# Interface edits in a minibinder against a DUF1499 protein

The target was a DUF1499 domain-containing protein from Bacillaceae.

Target sequence: MNDKKSLEACPSSPNCVSSQSAGEKHNISPISYNSSSDHAYETILKVLNNMSGTKVVEEAKDYIRAECKSKWLKVVSDLEFLIDESKKIIDVRAASRVGYTDLGVNRKRIEYIRQKFIQKV

Starting binder sequence: NNMTKEEREAALLAEMQEFELEIDIDLARNILTHMIRQGSSKEDILSQANQLTKLQTRLAEVRAQ

Predicted structure:
């Protein structure tokens, strides 16, 4: 069985950020960690499970996918986390399913998750 | 330093609620702007503007707690 090695590239639309994207418009930093990869994986799950409106929908080796649904609006965003054990980073991707121009919302979500991860919630 | 575990958990929940409302306000504003640019009906634009106002009111309530 093949392990997931990379996140899907961001489309040209402005509603996606990824740590594996090169362009400044779509790029965001990965989450660095110093612990074991298993601990980092469990910590991401803990952070996501504490977020209202966020549901973990896939858990695989070194990979987590979640859906963010607004409780006030009918907007869904997809979050993806891919652990790179060799670099001790978690690659991230956040994309809204609604095709409008504001990349700042998904960037804010990832930065929030980064801060909660660092606090080891 | 005398904060209980329950008080810490409540403060973290309030912080999260504030963040999620800030996100929803940003999204609602972006939807409204998109609707105006696309020429949506006056009824649809007003409905979205009212939703934005409800979110802003809720954020103010959370911040006042």
């Amino acid at each position: 069985m093949n392990d997931k090695k990379s996140l899907e590239a961001c489309p040209s639309s402005p509603n996606c950020v990824s740590s594996q994207s090169a362009g400044e418009k779509h790029n965001i930093s990965p989450i660095s960690y110093n612990s074991s990869s298993d601990h980092a994986y469990e910590t991401i799950l803990k952070v996501l499970n504490n977020m209202s409106g966020t549901k973990v929908v896939e858990e695989a080796k070194d990979y987590i996918r979640a859906e963010c649904k607004s409780k006030w609006l009918k907007v869904v965003s997809d979050l993806e986390f891919l652990i790179d054990e060799s670099k001790k980073i978690i690659d991230v991707r956040a994309a809204s399913r609604v095709g409008y121009t504001d990349l700042g919302v998904n960037r804010k979500r990832i930065e929030y998750i980064r801060q909660k991860f660092i606090q080891k919630v | 330093n005398n904060m209980t575990k329950e008080e810490r958990e409540a403060a973290l929940l309030a912080e999260m609620q504030e963040f999620e409302l800030e996100i929803d306000i940003d999204l609602a504003r972006n939807i409204l702007t998109h609707m105006i640019r696309q020429g949506s009906s006056k009824e649809d634009i007003l409905s979205q503007a009212n939703q934005l106002t409800k979110l802003q009111t809720r954020l103010a309530e959370v911040r006042a707690q």

All structures and outcomes were computed, with each verdict resting on a model's view of the interface and none on a laboratory measurement.

## Round 1: M16I/E20Y/I31V

M16I/E20Y/I31V, in the binder's first helix, was less likely to bind, by the model, than the starting design, which remained the current lead. Originally, binder Met16 lay against target Met51 and Ser52, Glu20 hydrogen-bonded to the Ser52 backbone, and Ile31 touched target Leu73.

The variant docked differently. Ile16 met target Leu103 and Val105, Tyr20 bonded to the backbone of target Leu103 and Gly104, and Val31 had no lasting partner. The decline could not be assigned to any one edit.

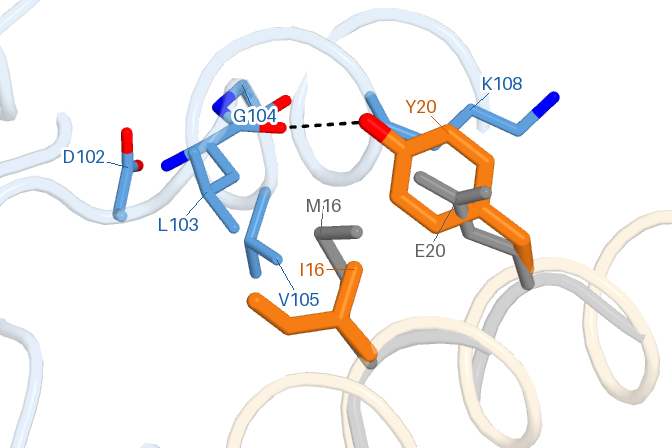
E20Y and M16I near target Leu103, Gly104, Val105 and Lys108, with the old binder laid onto the new pose (old side chains gray, new ones orange, target residues blue). Only one of the repeated predictions is pictured each time, with dashes for its possible hydrogen bonds; the discussion ignores those that don't recur across predictions.

## Round 2: L27F/N30R/Q51V

L27F/N30R/Q51V was expected to be a far weaker binder and was discarded. In the current lead, Leu27 sat among target Leu73, Val75 and Val105, Asn30 touched target Asp102, and Gln51, in the second helix, hydrogen-bonded to the backbone of target Trp72. The variant could not be placed reliably, so its contacts were unknown. Added bulk and the loss of glutamine's amide may both have contributed.

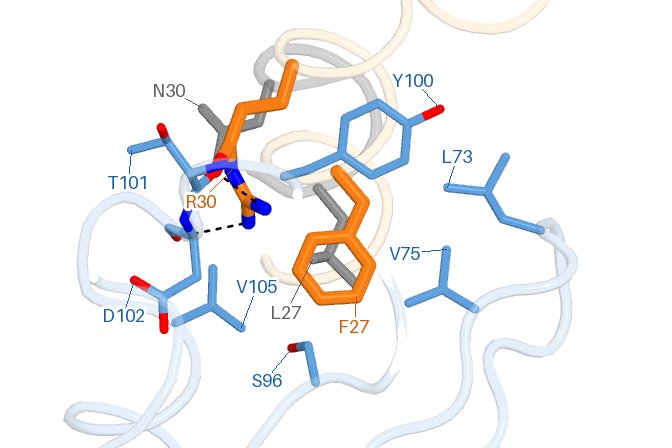
L27F and N30R with target Leu73, Val75, Asp102 and Val105.

## Round 3: E20M/D24Q/R37Y

With E20M/D24Q/R37Y, the model found binding much less likely, and the current lead stood. Binder Glu20 and Asp24 had hydrogen-bonded to target Ser52 and Ser70, respectively, while Arg37 had no regular partner. No dependable complex emerged. Removing two carboxylates that accepted hydrogen bonds was a plausible cause, although the edits were not separated.

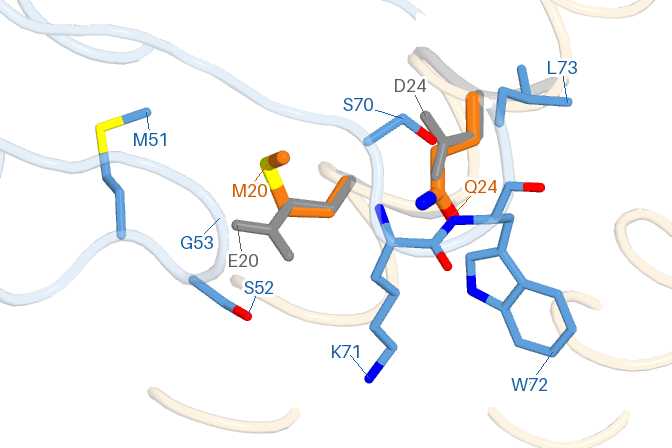
D24Q and E20M near target Ser52, Ser70, Lys71 and Trp72, with the variant laid onto the earlier design's pose.

## Round 4: I23M

I23M gave a weaker expected binder and was not kept. Ile23, in the binder's first helix, had fitted against Val105, Lys108 and Arg109 on a target helix. Methionine retained the first two contacts but lost Arg109. The compact, branched isoleucine probably filled this site better than a flexible, unbranched chain.

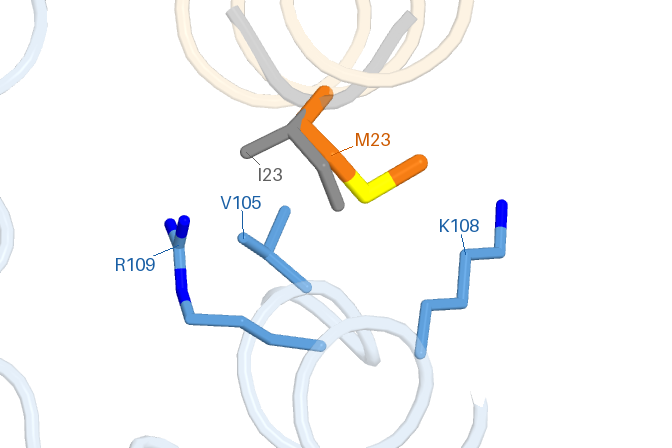
I23M with target Val105, Lys108 and Arg109.

## Round 5: N30G

N30G left the modelled likelihood of binding about the same, and the current lead was retained. Binder Asn30 had rested on target Asp102, whereas glycine only grazed target Tyr100. Losing the whole side chain made little difference, which suggested that the Asp102 contact contributed little.

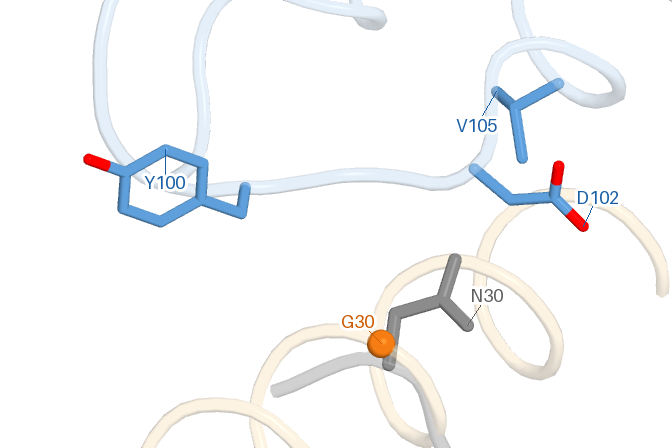
N30G beside target Tyr100, Asp102 and Val105.

## Round 6: A28F

By the model, A28F made binding less likely, so it was dropped. Binder Ala28 had touched target Leu73, and phenylalanine reached Trp72 of the same loop as well. Elsewhere, however, binder Met16 lost target Met51, Leu27 lost target Val75, and Gln51 lost its hydrogen bond to the Trp72 backbone. The large ring may have made room for itself by shifting the surrounding interface.

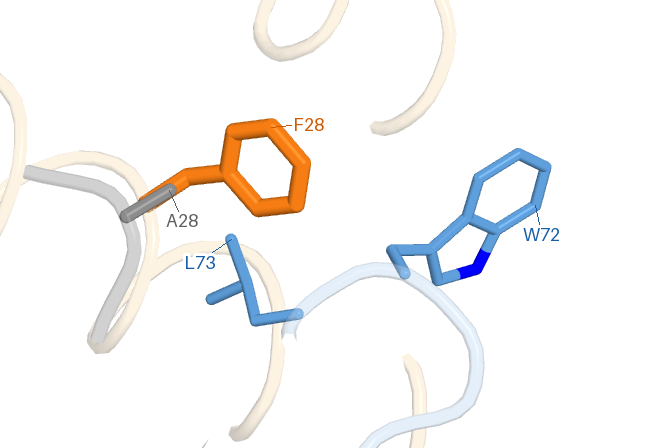
A28F next to target Trp72 and Leu73.

## Round 7: D24I/D26F/N30Y

D24I/D26F/N30Y was rejected as a much weaker predicted binder. Hydrophobic replacements could form neither the hydrogen bond from binder Asp24 to target Ser70 nor the salt bridge from binder Asp26 to target Lys108. Those losses might explain the result, but the model reached no trustworthy arrangement, and tyrosine's bulk near target Asp102 could also have mattered.

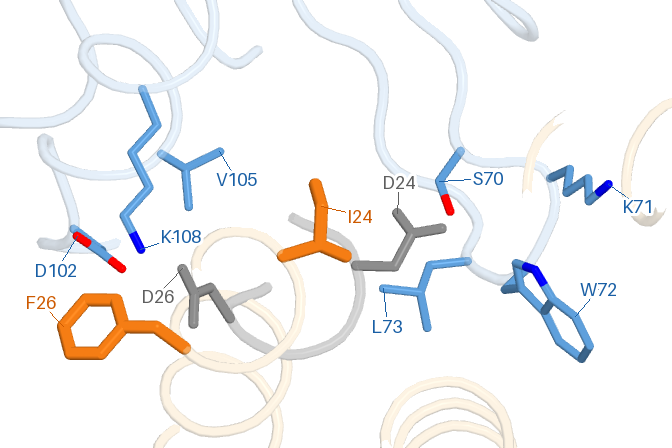
D24I and D26F near target Ser70, Trp72 and Lys108, with the variant superimposed on the earlier design's pose.

## Round 8: L27F

L27F alone was expected to bind more weakly and was set aside. The ring kept target Val75 and Val105 but exchanged Leu73 for Ser96 and Thr101. Binder Glu20 gained a hydrogen bond to target Ser52, while binder Ile23 lost target Arg109. Phenylalanine was perhaps too bulky to fit without disturbing its neighbour on the helix. The steeper decline in round 2 implied that the other edits there had added to the cost.

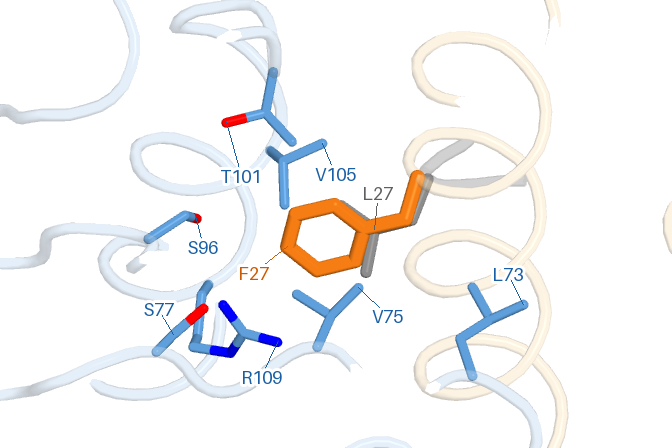
L27F among target Leu73, Val75, Ser96, Thr101 and Val105.

## Round 9: A28N

A28N lowered the modelled chance of binding, and alanine stayed. Asparagine still touched target Leu73, but binder Gln51 lost its hydrogen bond to the backbone of target Trp72, as it had with A28F. Since a polar and an aromatic replacement shared this effect, size seemed to matter more than polarity here.

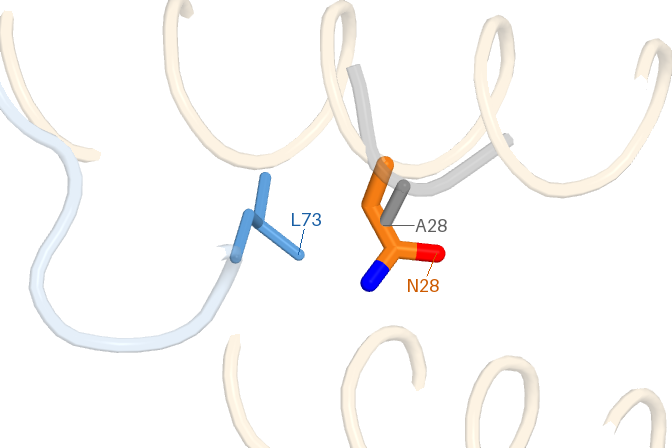
A28N beside target Leu73.

## Round 10: E15D/A28H/L55I

E15D/A28H/L55I produced a weaker predicted binder and was not adopted. Binder Asp15 preserved the salt bridge to target Lys116 and added a hydrogen bond to target Tyr112. Binder His28 and Ile55 kept their predecessors' contacts with target Leu73 and Trp72, respectively. These contacts did not explain the result, although histidine was another enlargement at position 28.

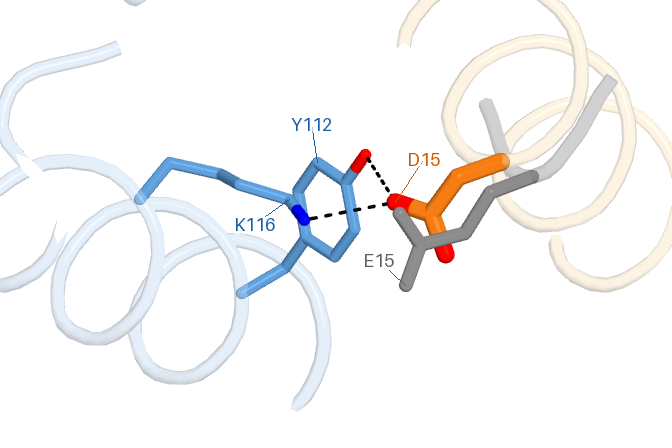
E15D with target Tyr112 and Lys116.

## Round 11: F19M

F19M was far less likely to bind, by the model, leaving the current lead unchanged. Binder Phe19 had lain against Lys108 and Tyr112 on the target helix, and the variant had no reliable docked position. Methionine is also hydrophobic, so the site appeared to need something more specific, probably the broad, rigid face of the ring.

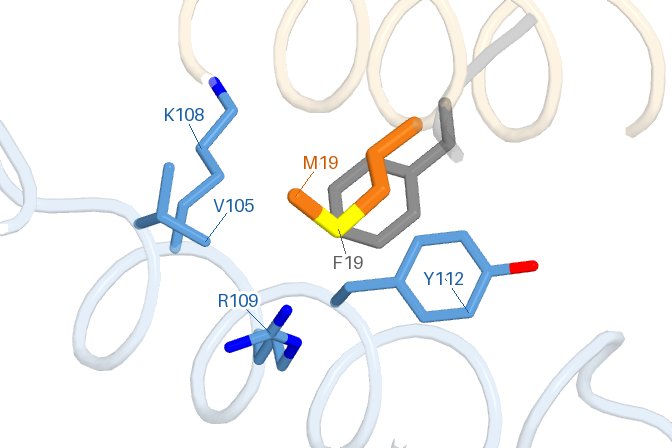
F19M near target Val105, Lys108, Arg109 and Tyr112.

## Round 12: F19E

F19E yielded a much weaker expected binder, so phenylalanine was retained. Glutamate might in principle have paired with target Lys108 or Arg109, but no credible complex was found. Together with F19M, this suggested that neither complementary charge nor a flexible nonpolar chain could replace the aromatic contact with target Lys108 and Tyr112.

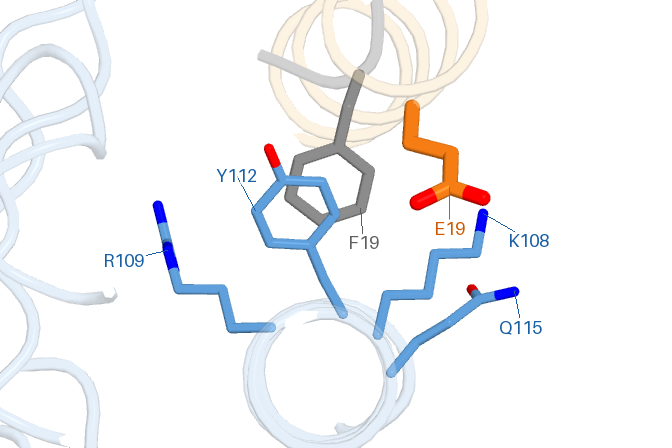
F19E near target Lys108, Arg109, Tyr112 and Gln115.

## Round 13: D24T

The model rated D24T less likely to bind, and it was not carried forward. Threonine touched target Trp72 and Leu73 but lacked aspartate's hydrogen bond to target Ser70. Binder Met16 also lost target Met51, and Glu20 lost its bond to the backbone of target Ser52. The carboxylate seemed to anchor this stretch of the helix, consistent with rounds 3 and 7, in which it was also removed.

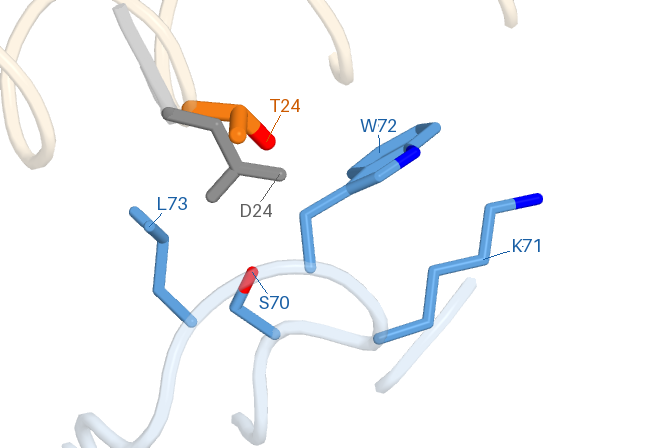
D24T with target Ser70, Lys71, Trp72 and Leu73.

## Round 14: L27E

L27E was predicted to bind about as well as the current lead and did not replace it. Glutamate gave up target Leu73 and Val75, kept Val105 and formed a salt bridge with Arg109. Binder Glu20 also gained a hydrogen bond to target Ser52. The new polar interactions may have offset the lost hydrophobic contact, at a site that accepted a slender acid more readily than a ring.

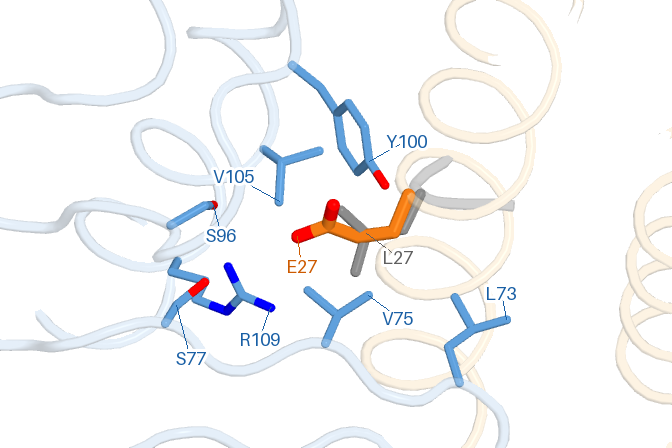
L27E among target Leu73, Val75, Val105 and Arg109.

## Round 15: M16E

M16E was expected to be a stronger binder and became the current lead. Where methionine had leaned on target Met51 and Ser52, glutamate hydrogen-bonded to both the backbone and side chain of Ser52. Binder Glu20 released that backbone and formed a salt bridge with target Lys71. Binder Asp24 settled against target Ser70 and gained a bond to the Lys71 backbone, although Phe19 lost target Lys108.

A hydrogen-bond acceptor apparently suited the Ser52 loop, and it may have freed Glu20 to engage the neighbouring lysine.

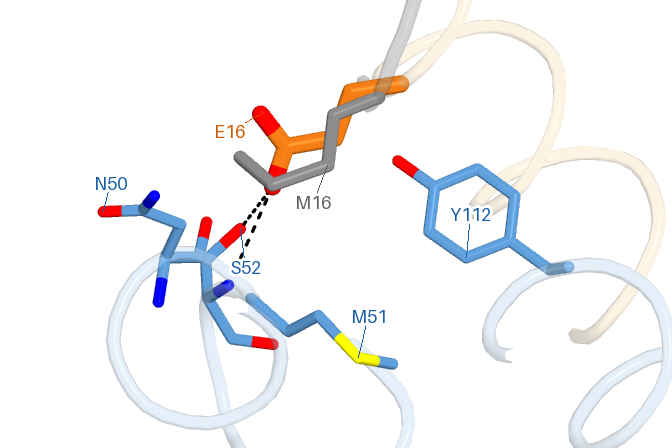
M16E with target Asn50, Met51, Ser52 and Tyr112.

## Round 16: E20D/Q38K/Q48M

Added to M16E, E20D/Q38K/Q48M made binding more likely, by the model, and all three edits were kept. Binder Glu20 had hydrogen-bonded to target Ser52, paired with Lys71 and touched Trp72. The shorter Asp20 simply rested against Lys71 and Trp72. Binder Arg58 gained a contact with Trp72, while Glu16 lost its bond to the Ser52 side chain.

Binder positions 38 and 48 had no persistent target contact before or after. The contacts did not clearly account for the gain, and no single edit could be credited.

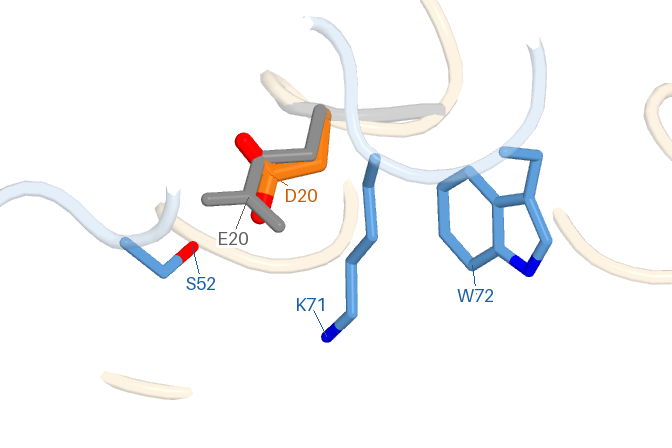
E20D beside target Ser52, Lys71 and Trp72.

## Final design and target preferences

The best design carried M16E/E20D/Q38K/Q48M. It was expected to be a far stronger binder than the starting design, and its interface was predicted with confidence.

Final binder sequence: NNMTKEEREAALLAEEQEFDLEIDIDLARNILTHMIRKGSSKEDILSMANQLTKLQTRLAEVRAQ

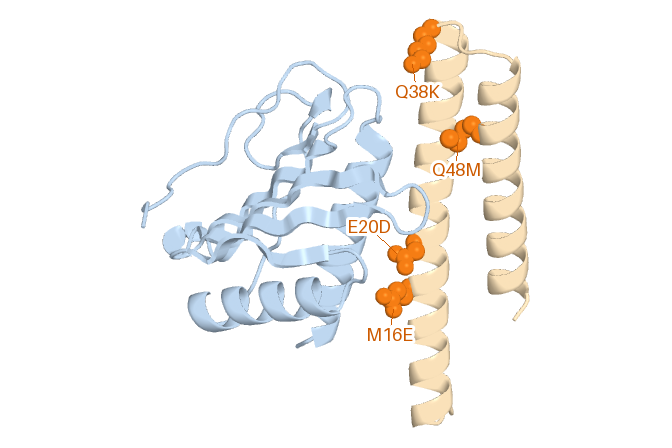
The final complex, with the target pale blue, the binder pale orange and the side chains changed by M16E/E20D/Q38K/Q48M as orange spheres.

The predictions favored a binder helix with an aromatic Phe19 and a branched Ile23 against the target helix bearing Val105, Lys108, Arg109 and Tyr112. They also favored Asp24, which ultimately hydrogen-bonded to target Ser70 and the backbone of Lys71, Trp72 and Leu73. Binder Asp20, Leu21, Leu55 and Arg58 surrounded Trp72. Binder Glu15 and Asp26 paired with target Lys116 and Lys108, although neither acid was edited alone.

Glutamate was preferred to methionine at binder position 16, even though it was not among the final steady contacts. Position 27 accepted leucine or glutamate, and position 30 tolerated glycine. The predictions argued against enlarging Ala28, placing phenylalanine at 27, exchanging Phe19 or Ile23 for flexible chains, and removing the Asp24 carboxylate.